# Designing an antibody against quinol monooxygenase YgiN

The target is quinol monooxygenase YgiN from Nocardioidaceae.

Target sequence: MINVTAAITVKPGQGPALEAAFAAARPDTLQEPGCLRYDLQRVRRSDDRYLVLETWASPAALKEHGSTERFADFGKALSEIVAGAPDVTVYEPVGEQVALG

Starting antibody Fv, numbered sequentially along each chain: VH: DVQLQESGPSLVKPSQTLSLTCSVTGDSDGILGGSWIRKFPGNRLEYMGFVAYFGFSAYNPSLKSRISITRDTSKNQYYLDLNSVTTEDTATYYCANQRLEYWGQGTLVTVSA VL: DIVLTQSPATLSVTPGNSVSLSCRASQSVDDYLHWYQQKSHESPRLLIKYATKLESGIPSRFSGSGSGTDFTLSINSVETEDFGMYFCQQSKGLHITFGGGTKLEIK

The predicted pose of the binder on its target:
Amino acid sequence: MINVTAAITVKPGQGPALEAAFAAARPDTLQEPGCLRYDLQRVRRSDDRYLVLETWASPAALKEHGSTERFADFGKALSEIVAGAPDVTVYEPVGEQVALG
Amino acid sequence: DVQLQESGPSLVKPSQTLSLTCSVTGDSDGILGGSWIRKFPGNRLEYMGFVAYFGFSAYNPSLKSRISITRDTSKNQYYLDLNSVTTEDTATYYCANQRLEYWGQGTLVTVSA
Amino acid sequence: DIVLTQSPATLSVTPGNSVSLSCRASQSVDDYLHWYQQKSHESPRLLIKYATKLESGIPSRFSGSGSGTDFTLSINSVETEDFGMYFCQQSKGLHITFGGGTKLEIK
Repeated sequence: MINVTAAITVKPGQGPALEAAFAAARPDTLQEPGCLRYDLQRVRRSDDRYLVLETWASPAALKEHGSTERFADFGKALSEIVAGAPDVTVYEPVGEQVALG
Repeated sequence: DVQLQESGPSLVKPSQTLSLTCSVTGDSDGILGGSWIRKFPGNRLEYMGFVAYFGFSAYNPSLKSRISITRDTSKNQYYLDLNSVTTEDTATYYCANQRLEYWGQGTLVTVSA
Repeated sequence: DIVLTQSPATLSVTPGNSVSLSCRASQSVDDYLHWYQQKSHESPRLLIKYATKLESGIPSRFSGSGSGTDFTLSINSVETEDFGMYFCQQSKGLHITFGGGTKLEIK
């Protein structure tokens, strides 16, 4: 099990566009093998700073996710609205974790 | 223990396309994205562009009409294509991760008739 | 686009002395300014990230300071292994750029 954060800053006024693009991709992404979490967060009191929270059963599942046409389509939408390169970090769990249902 | 390695031709003729591969090995996190950078004779570094984890690419504006950076996640590889090369494109080409923390050894490409 | 101007172009120093290398950005890059060392026949090596944060494995004689448009790399008590090229690099936005470099050489 691995977690991923992707920090995304959008151009001024582009928050709704990011939110819409993520919402369009999310339902089918959650059906991908090994997808355990796929959630968008907005930084409190910000109109343009976001974090995607992902949990994948394995690095192999994450790699397959990155190969999907749906992910490429989301990336295409993202390229039009980002103010900078998204900052992506991959984590492995440390110690006991709470089960999320 | 992530390692990056450039591969491709060392000699390219003017007007051809320069194509390079970056192979990522070692402890891969299951994500793939990275950058291409080149160093000209005279020690000037030029950032060429990247392909992001999300699959989109962004390029140095001076190269925009001639450059393509793509990836194949299943092979753990990403690629540089530079069209219509001239002798001004003679340089050492490096691949690196997106944050430029890990660099390949570099490969010298000479553009000459 | 953001131009990074490094000065001096060449800096001659006797080992044991301290030096400072300058990087000036044409517009604010906040703290998205990073420093690299490149020795002959080697790949660039990250020294300092985000203006001031020393990369793991880099000797503590290296330090960075500044924000916005004016940045400094300092080397306290230069050692013979420190000679080579030094580059600044900015990562604000999508158009990453490098400075022209400073050559640090033995006096």

All complexes described here are computer models, and the binding outcomes are predicted from them rather than measured.

## The heavy-chain loops

Q: Step 1 puts heavy-chain I31L + R99N into the starting design, our first template. What happens?

A: Predicted binding is greatly reduced. In the template, heavy-chain I31 in CDR-H1 rests against target L62 and V90. Heavy-chain R99 in CDR-H3 forms a salt bridge with target D87 and hydrogen-bonds to target T89 and the V88 backbone. Leucine branches differently from isoleucine, and asparagine is short and uncharged, so either could spoil the fit. The variant has no reliable docked position to inspect, and the template stays.

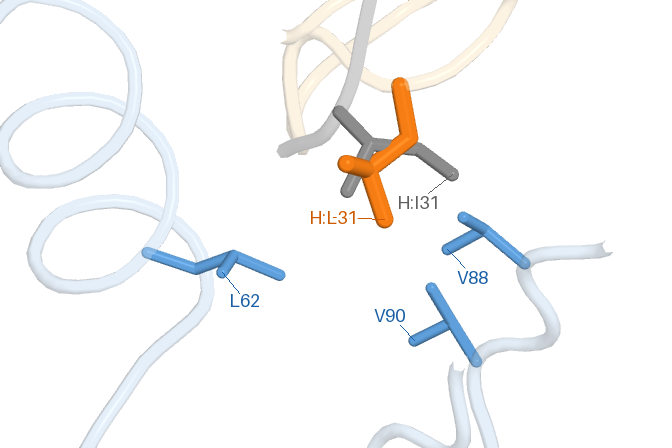
Heavy-chain I31L near target L62, V88 and V90, with the old side chain in gray, the new one in orange and the target in blue. In every panel, a dashed line is a polar contact in that particular model; the text counts only contacts that most of the models share.

Q: How does the template respond to heavy-chain F56S + light-chain L94F in step 2?

A: The pair is predicted to weaken binding severely. Heavy-chain F56 in CDR-H2 covers target G75, L78, S79, V82 and P86, while light-chain L94 in CDR-L3 lies against target V82, G84 and A85. Serine may leave this largely nonpolar patch exposed, and phenylalanine may crowd the neighboring loop. The model finds no convincing placement, and neither mutation is kept.

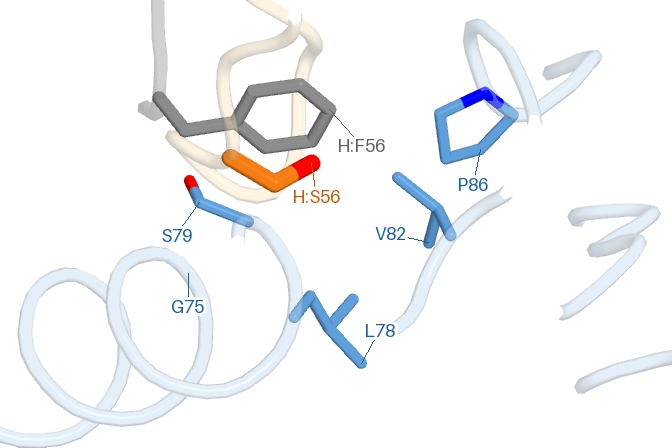
Heavy-chain F56S beside target G75, L78, S79, V82 and P86.

Q: Step 3 tries heavy-chain G30A + I31L + R99N. How does it compare with the template?

A: Predicted binding is reduced. Heavy-chain G30 makes a backbone-to-backbone hydrogen bond with target K63, which alanine could in principle also make. The other mutations repeat step 1, and the drop is less severe with alanine added. The docking is still too uncertain to show why, and the template stands.

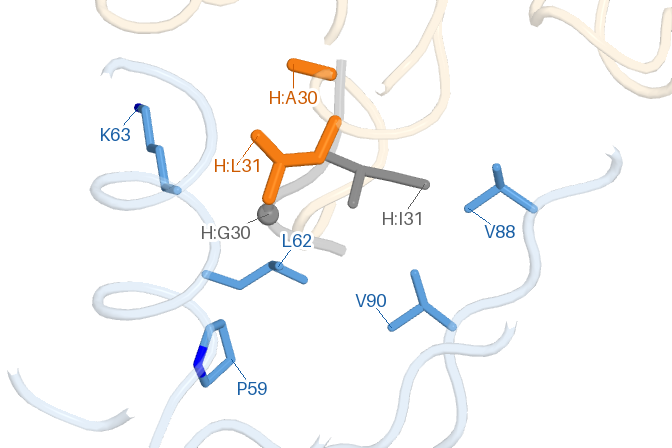
Heavy-chain I31L and G30A near target P59, L62, K63, V88 and V90.

Q: What do heavy-chain I31Q + R99T do in step 4?

A: They are predicted to weaken binding greatly. Glutamine brings a polar amide to the spot between target L62 and V90, and threonine cannot replace arginine's charge or reach toward target D87. Both are plausible causes, but no dependable complex emerges to separate them. The pair is dropped.

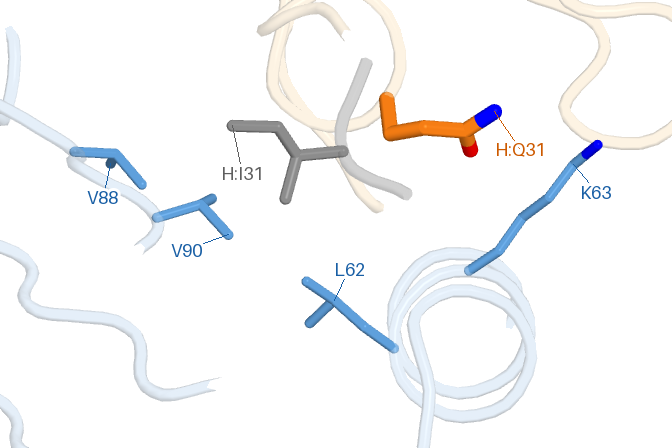
Heavy-chain I31Q, laid onto the earlier design's pose, near target L62, K63, V88 and V90.

Q: In step 5, what comes of heavy-chain D29S + I31V + Y53F?

A: Predicted binding is sharply reduced. Heavy-chain D29 touches target V90, and valine shortens the nearby I31 side chain. Heavy-chain Y53 in CDR-H2 sits among target L62, F71 and V88 and hydrogen-bonds to target E54. Phenylalanine lacks the hydroxyl for that bond, which may leave the acid without a partner in nonpolar surroundings. With several mutations and no trustworthy pose, this remains an inference. The template is unchanged.

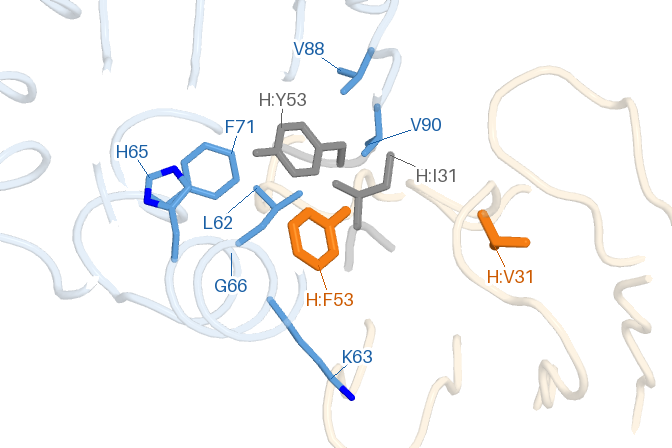
Heavy-chain Y53F and I31V near target L62, K63, H65, G66, F71, V88 and V90.

Q: Where do heavy-chain G30K + F50Q take the design in step 6?

A: This pair is predicted to weaken binding. The backbone bond from heavy-chain position 30 to target K63 disappears, and lysine finds no lasting contact. Heavy-chain D29 and I31 also lose their packing, suggesting that CDR-H1 has shifted. In CDR-H2, glutamine only grazes target A85, whose methyl group had rested against phenylalanine. Either loss could matter, and neither mutation goes forward.

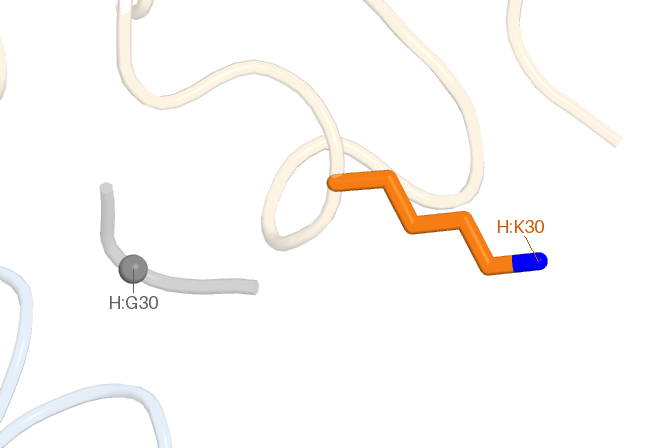
Heavy-chain G30K, with the old binder laid onto the new pose and no target residue close enough to be drawn.

## The heavy-chain and light-chain loops together

Q: Step 7 combines heavy-chain Q98N + light-chain K53T. What is the result?

A: Predicted binding is improved, and this becomes the template. The shorter heavy-chain N98 gives up glutamine's hydrogen bond to the target P86 backbone, and light-chain position 53 in CDR-L2 has no stable target contact before or after. Heavy-chain I31 also leaves target V90, F56 leaves target G75, and framework R71 loses its bond to the target G66 backbone. The contacts do not explain the gain, though they suggest that these interactions are dispensable.

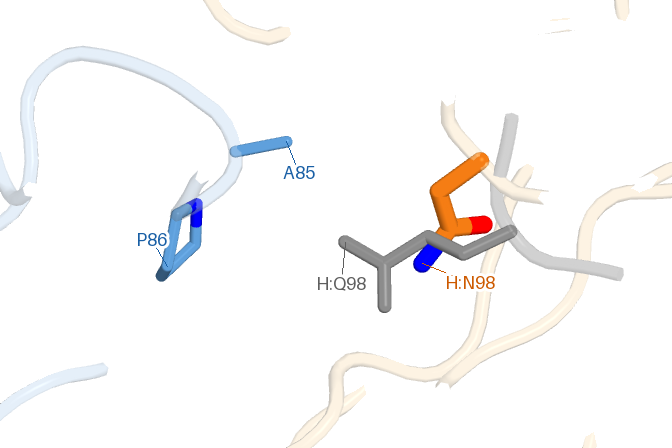
Heavy-chain Q98N near target A85 and P86.

Q: What follows from heavy-chain F56S + light-chain Y50F in step 8?

A: The combination is predicted to weaken binding greatly. Heavy-chain S56 touches target G75, L78 and S79 but cannot reach V82 and P86 as the ring did. Light-chain position 50 makes no consistent contact with either side chain. Heavy-chain F50, A52 and Y53 pick up some packing, while light-chain L94 loses target G84. Together with step 2, this suggests that the patch needs a large nonpolar cover, although F56S is never tested alone. The step 7 template remains.

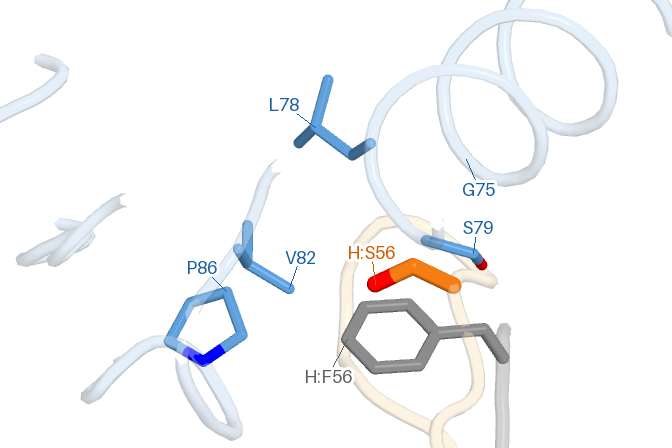
Heavy-chain F56S against target G75, L78, S79, V82 and P86.

Q: How do heavy-chain S28E + R99K + light-chain G93T fare in step 9?

A: Predicted binding is reduced, so the template stays. Heavy-chain K99 keeps the salt bridge to target D87 and the hydrogen bond to T89, but here it misses the V88 backbone. Light-chain T93 brushes target A83, where glycine brushed both A83 and G84, and heavy-chain F56 regains target G75. Heavy-chain position 28 makes no lasting contact, though glutamate adds negative charge to an already acidic loop. These modest shifts do not identify a cause.

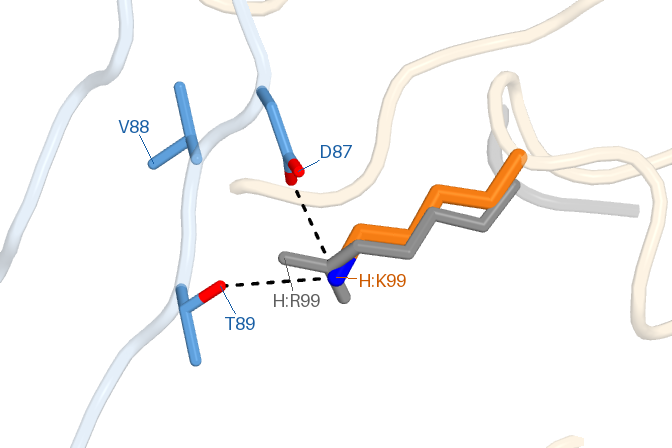
Heavy-chain R99K beside target D87, V88 and T89.

Q: What is the effect of heavy-chain G30A + light-chain K92L in step 10?

A: The pair is predicted to strengthen binding and joins the template. Neither position holds a stable target contact in the outgoing template or in the variant, and the only contact gained is heavy-chain F56 on target G75. Alanine may stiffen CDR-H1 without the bulk of the lysine in step 6, while leucine removes a charge from CDR-L3. The contacts leave the reason open.

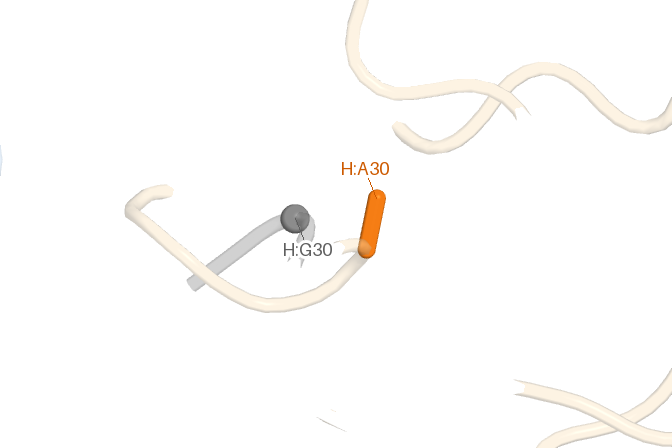
Heavy-chain G30A, with no target residue close enough to be drawn.

Q: Step 11 introduces heavy-chain I31L + F50V + F56R. How does the design respond?

A: Predicted binding is much reduced, and the antibody has no well-defined position on the target. In the template, heavy-chain I31 touches target L62, F50 touches target A85, and F56 spans the patch from target G75 to P86. Valine shortens the reach toward A85, and arginine puts a charge over L78 and V82. If position 56 is responsible, a long side chain cannot substitute for a nonpolar ring. All three mutations are discarded.

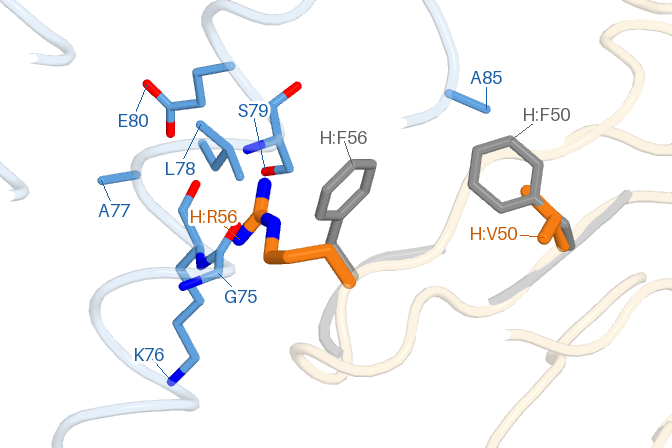
Heavy-chain F56R and F50V, laid onto the earlier design's pose, near target G75, L78, S79 and A85.

## The target's D87 strand and its surroundings

Q: What happens in step 12 with heavy-chain R99K + light-chain G93T + I96Q?

A: These mutations are predicted to strengthen binding, giving a new template. This time heavy-chain K99 preserves arginine's links to target D87, T89 and the V88 backbone. Light-chain T93 skims target A83 and G84 but no longer A85, which light-chain Q96 now lightly touches. Light-chain Y50 gains a hydrogen bond to target D87, and the backbone of heavy-chain T73 gains one to target K63.

These added bonds may account for the improvement. R99K and G93T also appeared in step 9, with a different partner mutation and template, so their value seems to depend on context.

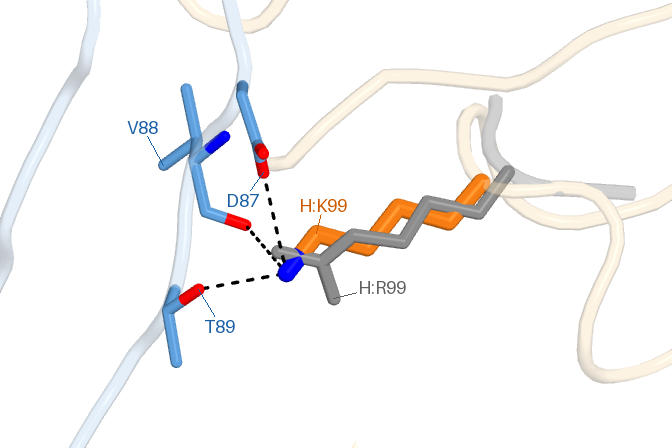
Heavy-chain R99K alongside target D87, V88 and T89.

Q: And heavy-chain K99N + light-chain H95N in step 13?

A: Predicted binding is reduced, and the template is retained. Heavy-chain N99 only grazes target D87 and V88, losing the salt bridge and the hydrogen bonds. Light-chain position 95 has no regular target contact in either form. This points toward position 99 and fits steps 1, 3 and 4: the strand appears to favor a long, positively charged side chain.

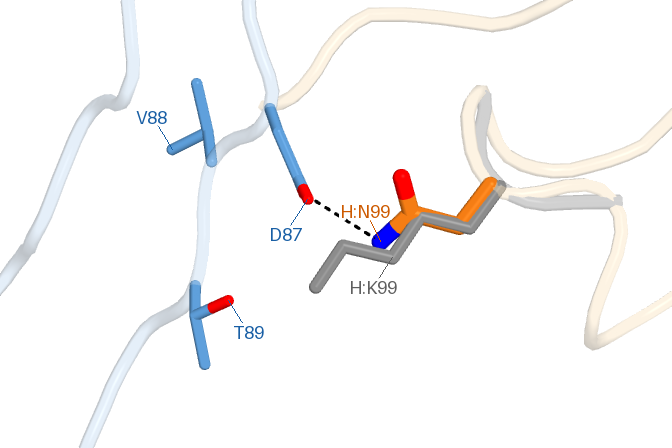
Heavy-chain K99N near target D87, V88 and T89.

Q: Step 14 makes heavy-chain I31D + F54L + light-chain L94N. What does that do?

A: It is predicted to weaken binding drastically, and the template stays. Heavy-chain F54 in CDR-H2 fills a hydrophobic pocket lined by target A6, I8, F71, F74, L78 and P86, which leucine would probably fill less well. Heavy-chain I31 lies against target L62 and K63, and light-chain L94 against target V82 and G84. Their replacements are costly to bury because they are charged or polar. No credible pose is found, so the contributions cannot be separated.

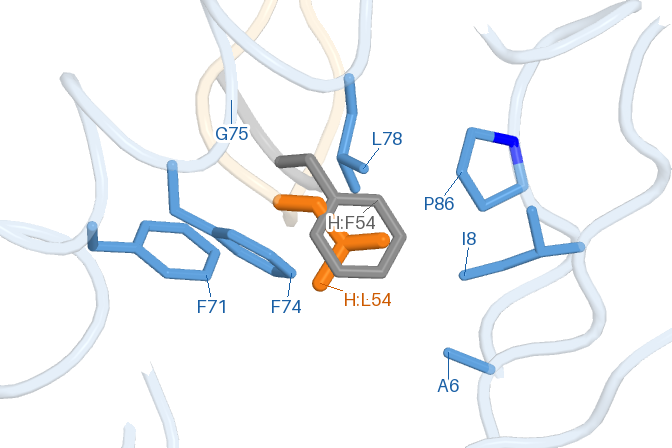
Heavy-chain F54L among target A6, I8, F71, F74, G75, L78 and P86.

Q: How do heavy-chain G33A + A52S perform in step 15?

A: Predicted binding is improved, and both mutations enter the template. Neither position makes sustained target contact before or after. Nearby, heavy-chain A30 now packs against target P59 and L62, while heavy-chain L32 leaves target V90. Heavy-chain Y53 loses packing on target L62 and E54 but still hydrogen-bonds to E54. Heavy-chain D27 ends up near target E92, a potentially repulsive pairing. The mutations may act indirectly, by settling CDR-H1 against the target helix.

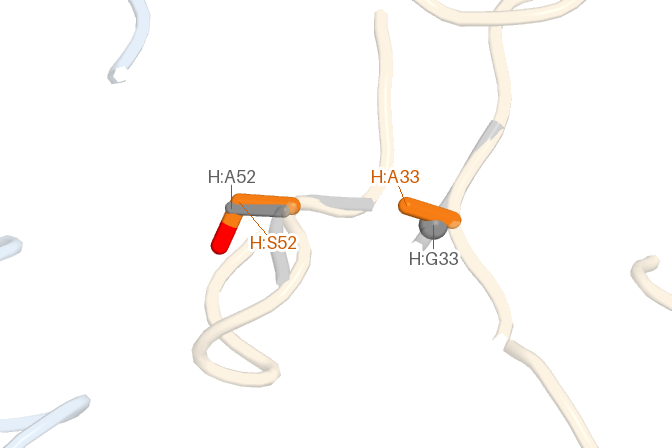
Heavy-chain A52S and G33A, with no target residue close enough to be drawn.

## The whole interface

The step 15 design is the best overall, with a confidently modeled interface and predicted binding far better than at the start. It carries heavy-chain G30A + G33A + A52S + Q98N + R99K and light-chain K53T + K92L + G93T + I96Q.

Final sequence: VH: DVQLQESGPSLVKPSQTLSLTCSVTGDSDAILAGSWIRKFPGNRLEYMGFVSYFGFSAYNPSLKSRISITRDTSKNQYYLDLNSVTTEDTATYYCANNKLEYWGQGTLVTVSA VL: DIVLTQSPATLSVTPGNSVSLSCRASQSVDDYLHWYQQKSHESPRLLIKYATTLESGIPSRFSGSGSGTDFTLSINSVETEDFGMYFCQQSLTLHQTFGGGTKLEIK

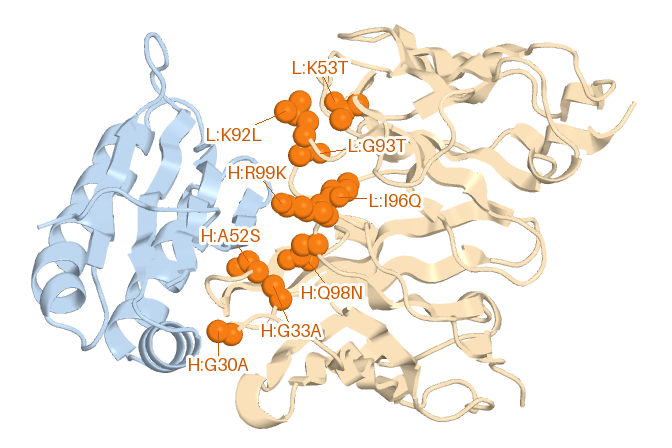
The final complex, with the target in pale blue, the binder in pale orange and side chains that differ from the start as orange spheres.

The predictions favor an aromatic core in CDR-H2. Heavy-chain F54 fills the pocket around target F71 and F74, F56 covers target L78, V82 and P86, and F50 rests on target A85. Heavy-chain Y53 combines nonpolar packing with a hydroxyl for target E54. Around this core, the models favor a small alanine at heavy-chain 30 and isoleucine at 31 against the target L62 helix, with light-chain L94 against target V82 and G84.

Along the target strand from D87 to T89, the predictions favor lysine or arginine at heavy-chain 99, supported by a hydrogen bond from light-chain Y50. They disfavor short neutral residues at heavy-chain 99, smaller or charged replacements for the aromatic rings, and substitutions at heavy-chain 31. Because mutations always come in groups here, these preferences are inferred. The predicted gains come from keeping the core side chains and making mostly modest changes around them.